Side-chain replacements in a nanobody against hydrogenase 1 maturation protease

The site on bacterial hydrogenase 1 maturation protease posed a mixed chemical problem: its loops placed greasy side chains next to charged ones, so a binder had to cover hydrophobic surface while leaving the charges with partners or access to water. All structures and outcomes described here were model predictions, and none was tested experimentally.

Target sequence: MNLSSNSHSIDAILVAGIGNIFLGDDGFGSEVARQLLLLDWPDDVRVVDYGIRGIDLAYALLDGHEAVILIDAIPGDEAPGTLRVIEPELEGLELESNPSALLDAHSLHPLRVLQMVKAMGGDLKRVMIVGCQPADLGGEEGRMGLSAPVGAAVSEAVKLVKRLSETLLTQRLEASSRIHKGSNKLCTNFRSQ

Starting nanobody: EVQLVESGGRLVRTGGSLRLSCAASGFGTSIEMKGWFRQAPGKEREVVAAIDIKSSYEWHADFVKGRFTISRDNAKNTVYLQMNSLKPEDTAVYYCAAVESPFSPNSQAYWGQGTQVTVSS

Backbone model:
């Protein structure tokens, strides 16, 4: 029984794939989201492939989800295909009020989206980024599709996102139980106590 | 059979303008994104611009920002590349590309035959 939502309420967890499939490994987040969409999800979780649609993602994030998982290719100094979970410091984000920052030709960077959402007055409660180290961000080879090491990481990213979503849902239920009844934080859904 | 046909490539002078078209036919599936790539002699193919068909969200590579604009027909079967302030380094074969939005994890990419753009001094 879901007492917290009506038929028009916001899903608790948003899982969003990001990236430009025309830029090689930058399509990682979009591909993972497409594979996640083949799985069954509780009503509290919404999975969306945003691709290059950074403004649409920013508007979705204004809806005040309890948690957001962003999936993207994140350059760093690790071997291609390496997965990381990043929880950015939301209090310290520089604000970005210029919508054209979301239209940047190189890539849709998840931090820029978060900066825009904060500038628009959005309430970002919990954000995780599932990042994959790219081998190639595309443009110079004109390749559509993932490099071998990044492509091999897709199935592991799917599992990781599924596990993170389950953990977030468990934490949400535990927090609800503590608020509802201070003496029995692992009680059933019985809220009259 | 899905086919992408580019047109509009020709010789133009530096500073000139040109409009490329890409007509799509034979679709039995939904096309999610279309884009333009280019390949200059001796260089690797590179993406120039892309458009999300559903949302009309546009993306342009930095080296063409302010000069090139991707757009689409209301029928959603044709995309364009408006090329302004052309430079000799824009000389290349320009390719149209499209990607399906299938439920399958093995998305297919489709390419046109290419159209030659030559920018002379």

Residues were numbered sequentially along each chain, without an antibody numbering scheme. Each design was made from the best one so far, the parent sequence, and compared with it.

The first design carried E32D/Y57S/S107W. Binder E32 in CDR1 had formed a salt bridge with target R34 while lying near target D49. Y57 in CDR2 had rested on target I52, R53, I55 and L103, and S107 in CDR3 had made no lasting contact. This binder was predicted to bind more weakly than the parent sequence and was dropped. It could not be placed reliably on the target. Losing the tyrosine ring was a plausible cause, though the three effects could not be separated.

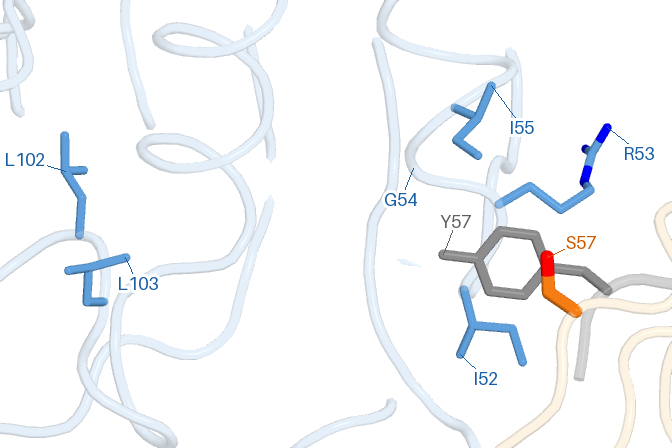
Y57S beside target I52, R53, I55 and L103, with the old side chain gray, the new one orange and target residues blue. The close-ups each come from a single predicted structure, whose polar contacts are dashed; a bond that most other predictions lack is treated as absent in the text.

In M33V/W59Y/A98D, binder M33 had covered target I21, F22 and I52, and A98 had grazed target M144. W59 had lain against target L23, A105 and H106, hydrogen bonding to the A105 backbone. The predicted consequence was weakened binding, so the parent sequence stayed. No dependable bound structure emerged. Smaller side chains at 33 and 59 may have covered less hydrophobic surface, or the aspartate may have been costly to bury.

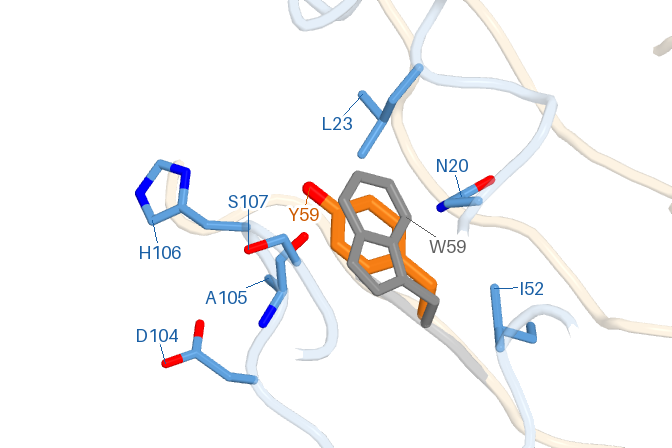
W59Y, overlaid on the parent's pose, near target L23, I52, A105 and H106.

G35P/E100S changed binder residues that had only brushed target F22 and R34, respectively. With these replacements, the modelled binder appeared to hold the target less tightly, and they were not kept. Its placement was uncertain, so contacts offered no explanation. Proline lacks a backbone NH and might have disturbed the strand running through position 35.

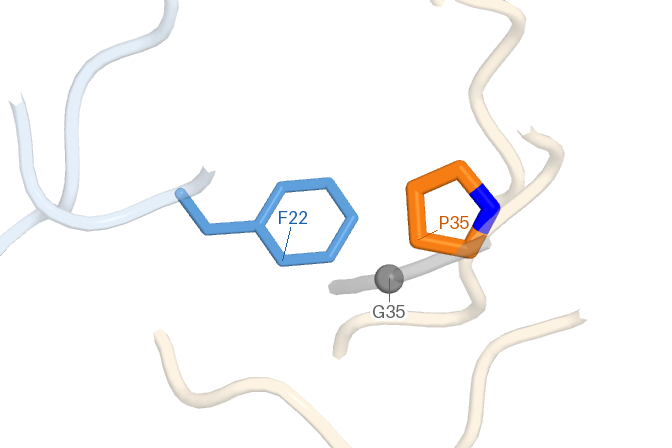
G35P near target F22.

A50V enlarged a CDR2 side chain that had sat against target F22. Introducing it was predicted to leave binding about intact, and the parent sequence kept its alanine. Valine met the same ring, suggesting that there was room for a little more bulk but little to gain from it.

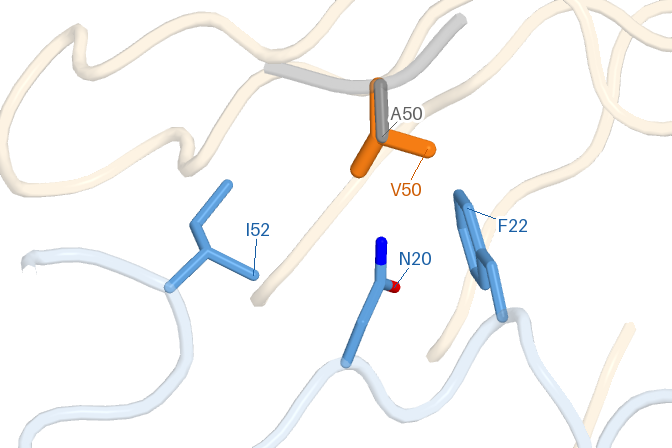
A50V with target N20, F22 and I52.

K34M/N106G replaced a CDR1 lysine that had scarcely reached target F22 and a CDR3 asparagine with no persistent contact. The variant was expected to gain affinity and became the parent sequence. Neither new residue added a contact, and binder W59 lost its hydrogen bond to target A105, so the interface did not explain the gain. Position 34 usually faces a nanobody's core, where methionine may have fitted better than lysine, and glycine may have eased a turn in CDR3.

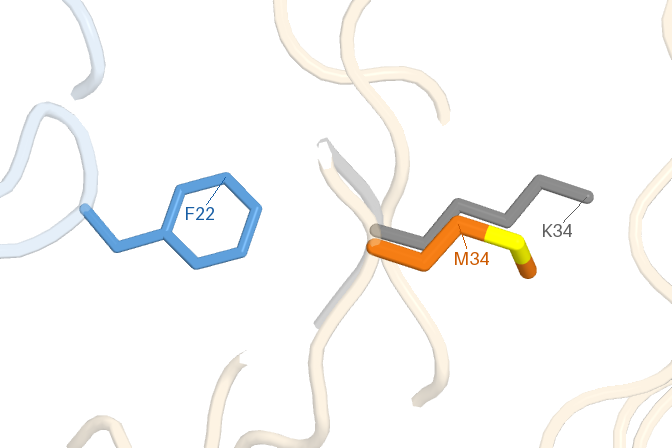
K34M near target F22.

W59H was evaluated next, at a binder tryptophan that now leaned on target L23. This design was predicted to bind far more weakly than the parent sequence and was discarded. The model found no convincing way to dock it. As a lone replacement, it pointed directly to position 59, where the smaller, more polar histidine probably could not shield the leucine as the indole had.

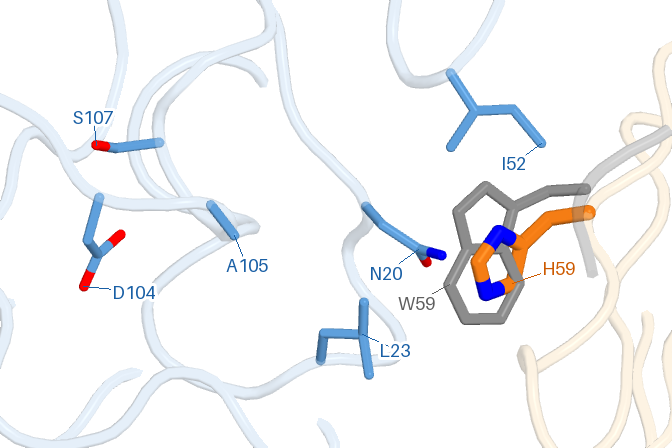
W59H among target N20, L23, I52 and A105.

S107W was then made alone, at a binder serine that still had no stable contact. The computed consequence was strengthened binding, and it was carried forward. The tryptophan lay against target I21, R34 and G145. Binder S101 also gained a hydrogen bond to target R34, while W59 reached target H106 and A97 reached target M144. The broad ring probably filled unused space between the isoleucine and the arginine. In the first design, its companions had likely masked any such benefit.

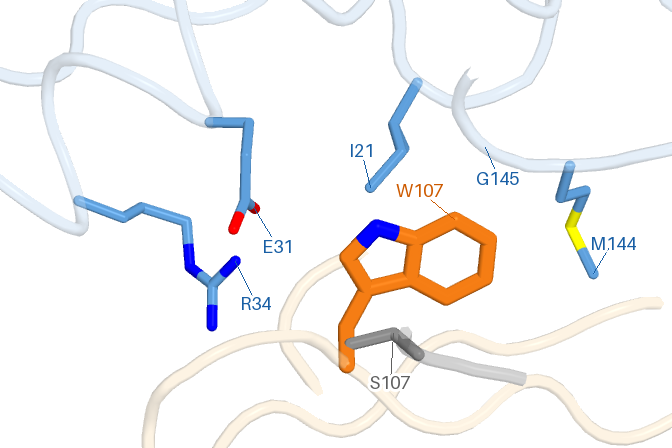
S107W with target I21, E31, R34, M144 and G145.

S55N altered a CDR2 serine at the fringe of target R53. With it, the binder appeared in the prediction to bind less tightly, so serine stayed. Asparagine made fuller contact with R53, and binder P102 met target R34. However, the recently gained S101 and A97 contacts disappeared, and binder E32 came close to the like charge of target D49. These shifts may have outweighed the local gain.

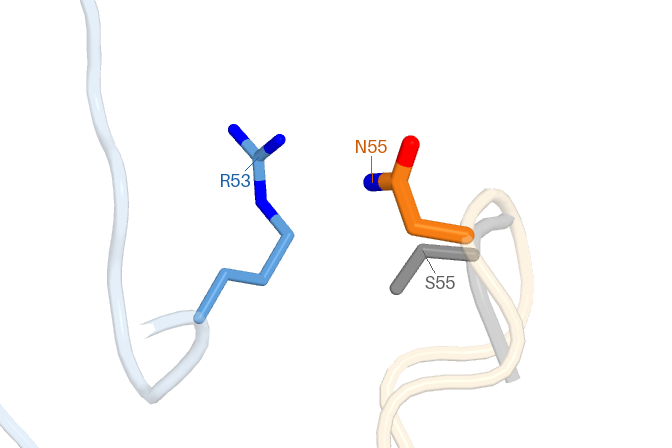
S55N beside target R53.

M33Y/S101Y replaced the binder methionine over target I21, F22 and I52 and the serine hydrogen bonded to target R34. Introducing the pair was predicted to raise binding, and both entered the parent sequence. Y33 kept the methionine's partners, while Y101 exchanged the hydrogen bond for packing against target I21 and R34. Rigid rings plausibly covered this surface better, though neither tyrosine could be credited alone.

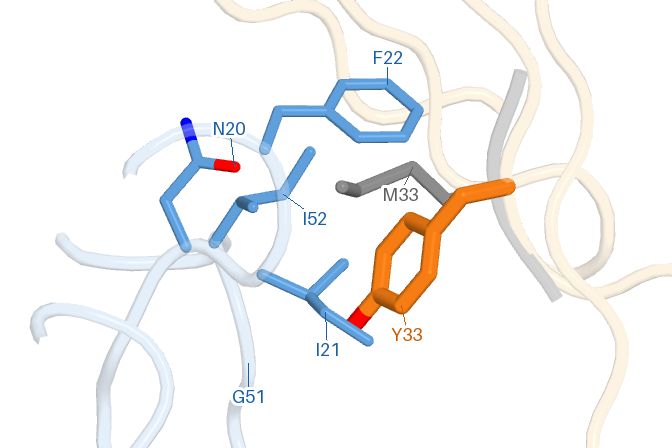
M33Y against target I21, F22 and I52.

The next design was E32D/Y33D/Y57S. Binder E32 had paired with target R34, and Y33 had covered target I21, F22 and I52. Y57 had lain along target I52, R53, I55 and D56, hydrogen bonding to the backbone of G54 and I55. The variant was expected to lose a great deal of affinity and was rejected. D32 had no steady partner, D33 kept only target F22, and S57 kept only target R53, which binder D52 and S55 now also pressed against. Removing both rings and putting a charge on hydrophobic surface probably accounted for much of the loss.

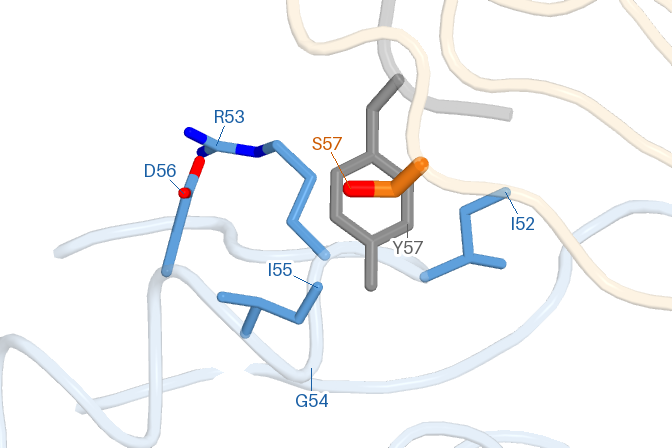
Y57S alongside target I52, R53, G54, I55 and D56.

Y57V/Y101F changed the same CDR2 tyrosine and the CDR3 tyrosine resting on target I21 and R34. This binder was computed to bind far more weakly than the parent sequence, which was retained. V57 still touched target I52 and R53 but lost I55, D56 and the backbone hydrogen bonds. F101 kept only target R34, and binder E44 left target E141. Every design lacking Y57 had fared worse, suggesting that its reach and hydroxyl mattered, although it was never replaced alone.

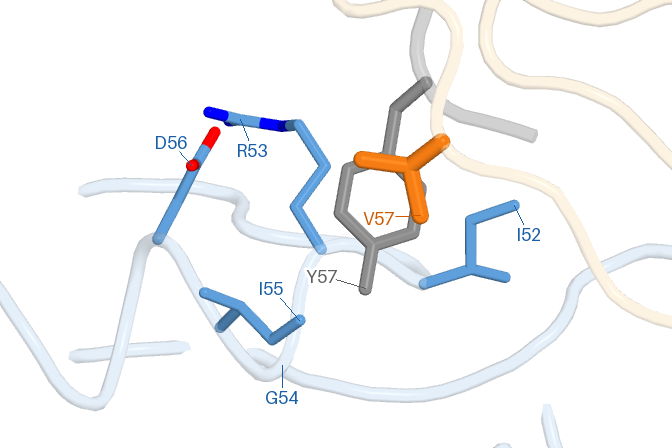
Y57V alongside target I52, R53, G54, I55 and D56.

M34Y/G35F put aromatic rings at two binder positions in only marginal contact with target F22. The modelled consequence was greatly weakened binding, and the design was set aside. There was no trustworthy complex to inspect. Large rings at these probably confined positions may have distorted the nanobody or crowded its binding face.

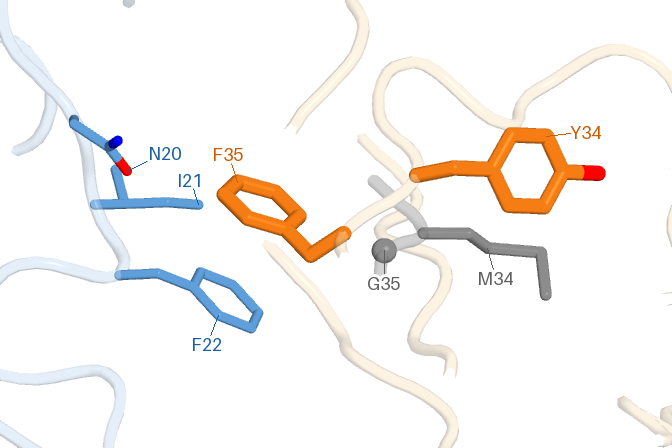
M34Y/G35F near target N20, I21 and F22.

E32R/Y33A reversed the binder charge paired with target R34 and removed the ring over target I21, F22 and I52. With both, the modelled binder appeared to bind far less tightly, and neither was kept. R32 found a salt bridge with target D49 and a hydrogen bond to target S30, and binder F103 engaged target R34. However, A33 reached only target F22, Y57 lost its bond to target G54, and binder E44 and D52 lost packing contacts. The new interactions apparently could not repay the lost hydrophobic cover and the original salt bridge.

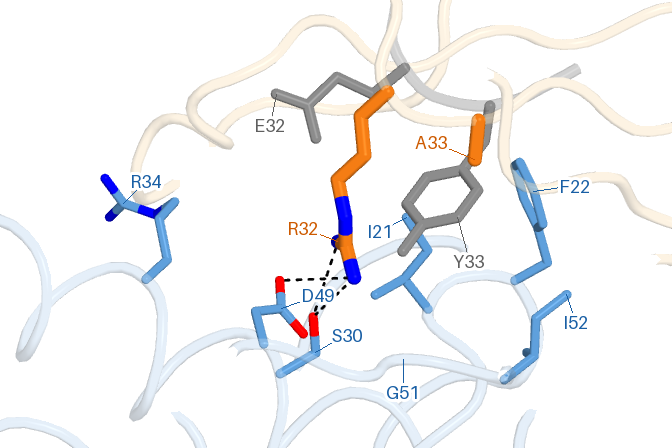
E32R/Y33A with target I21, F22, S30, R34, D49 and I52.

In E32D/V99A/A109I, binder E32 had bridged to target R34, V99 had touched target I21, F22 and M144, and A109 had touched M144. Introducing the three was predicted to raise binding, making this the parent sequence. D32 held the salt bridge this time, A99 kept only target F22, and I109 stayed on M144. Binder Y101 gained packing and a hydrogen bond with target E31, and D52 settled against target R53, while F37 and R45 let go of target G142. Binder E44 no longer lay near the like charge of target E140. Shifting bulk from 99 to 109 may have seated CDR3 better, but no replacement was isolated.

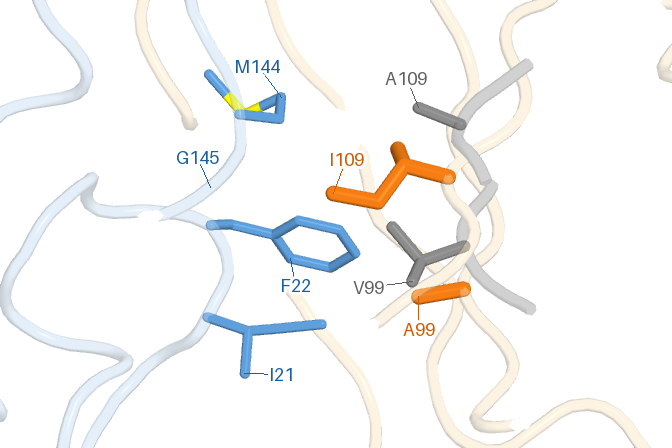
V99A/A109I with target I21, F22, M144 and G145.

P102T replaced a CDR3 proline that had no regular target partner. The variant was expected to keep about the affinity of the parent sequence and was not adopted. Threonine found no partner either. Binder I109 and W111 gained contacts with target F22 and E141, while D52 and P105 lost packing against target R53 and Q35, changes that may have roughly cancelled.

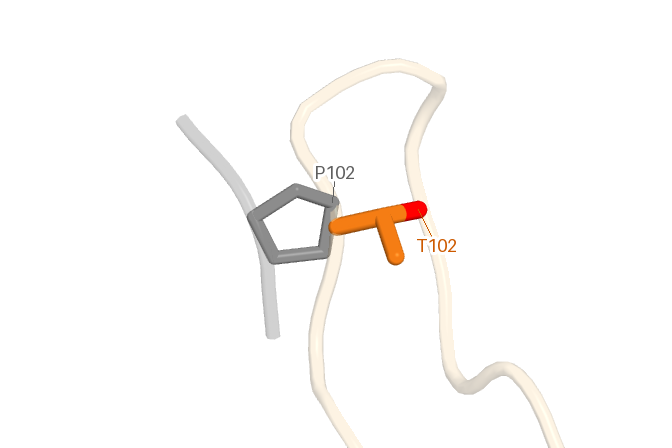
P102T, with no target residue close enough to draw.

T29F was evaluated at a CDR1 threonine without sustained target contact. This binder was predicted to bind about as strongly as the parent sequence, which remained unchanged. Phenylalanine did not engage the target either, and binder Y57 and W59 lost contact with target D56 and I52, respectively, at no evident cost. The ring probably had nothing within reach to cover.

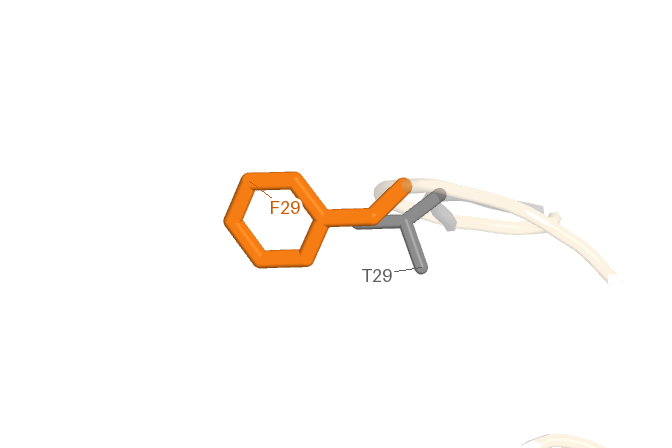
T29F, with no target residue within drawing range.

The best design overall therefore carried E32D/M33Y/K34M/V99A/S101Y/N106G/S107W/A109I. It was predicted to bind far better than the starting nanobody, and its interface was modelled with confidence.

Final sequence: EVQLVESGGRLVRTGGSLRLSCAASGFGTSIDYMGWFRQAPGKEREVVAAIDIKSSYEWHADFVKGRFTISRDNAKNTVYLQMNSLKPEDTAVYYCAAAEYPFSPGWQIYWGQGTQVTVSS

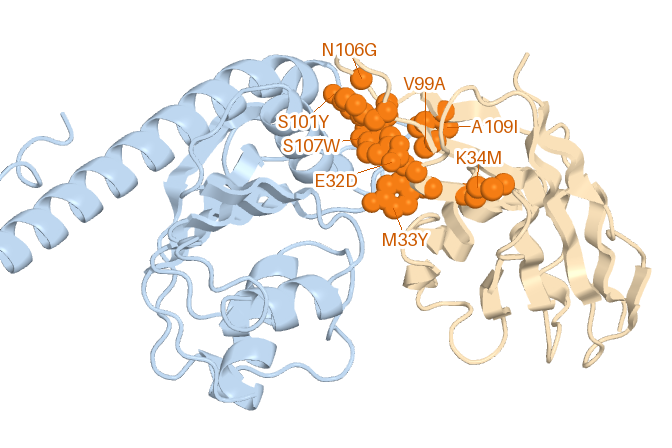
The final complex, with the target pale blue, the binder pale orange and side chains that differ from the start as orange spheres.

The predictions favored broad hydrophobic cover over target I21, F22, L23, I52 and M144. Binder Y33, W59 and W107 supplied large rings, supported by F37, V47, I109 and W111, while alanine sufficed at 50 and 99. The evidence was most direct for the tryptophans at 59 and 107, each examined by a single replacement. Around that patch, the favored design paired acidic binder residues 32 and 52 with target R34 and R53. It also used tyrosines that both packed and hydrogen bonded, Y57 along target I52 to D56 and Y101 at target E31 and R34, and it retained M34 and G106.

The predictions disfavored histidine at binder position 59 and asparagine at 55. On the less direct evidence of combined replacements, they also argued against small or charged residues at 33, shortening 57, proline at 35 and paired aromatic rings at 34 and 35. Changes at 29 and 102, which did not engage the target, brought no predicted gain.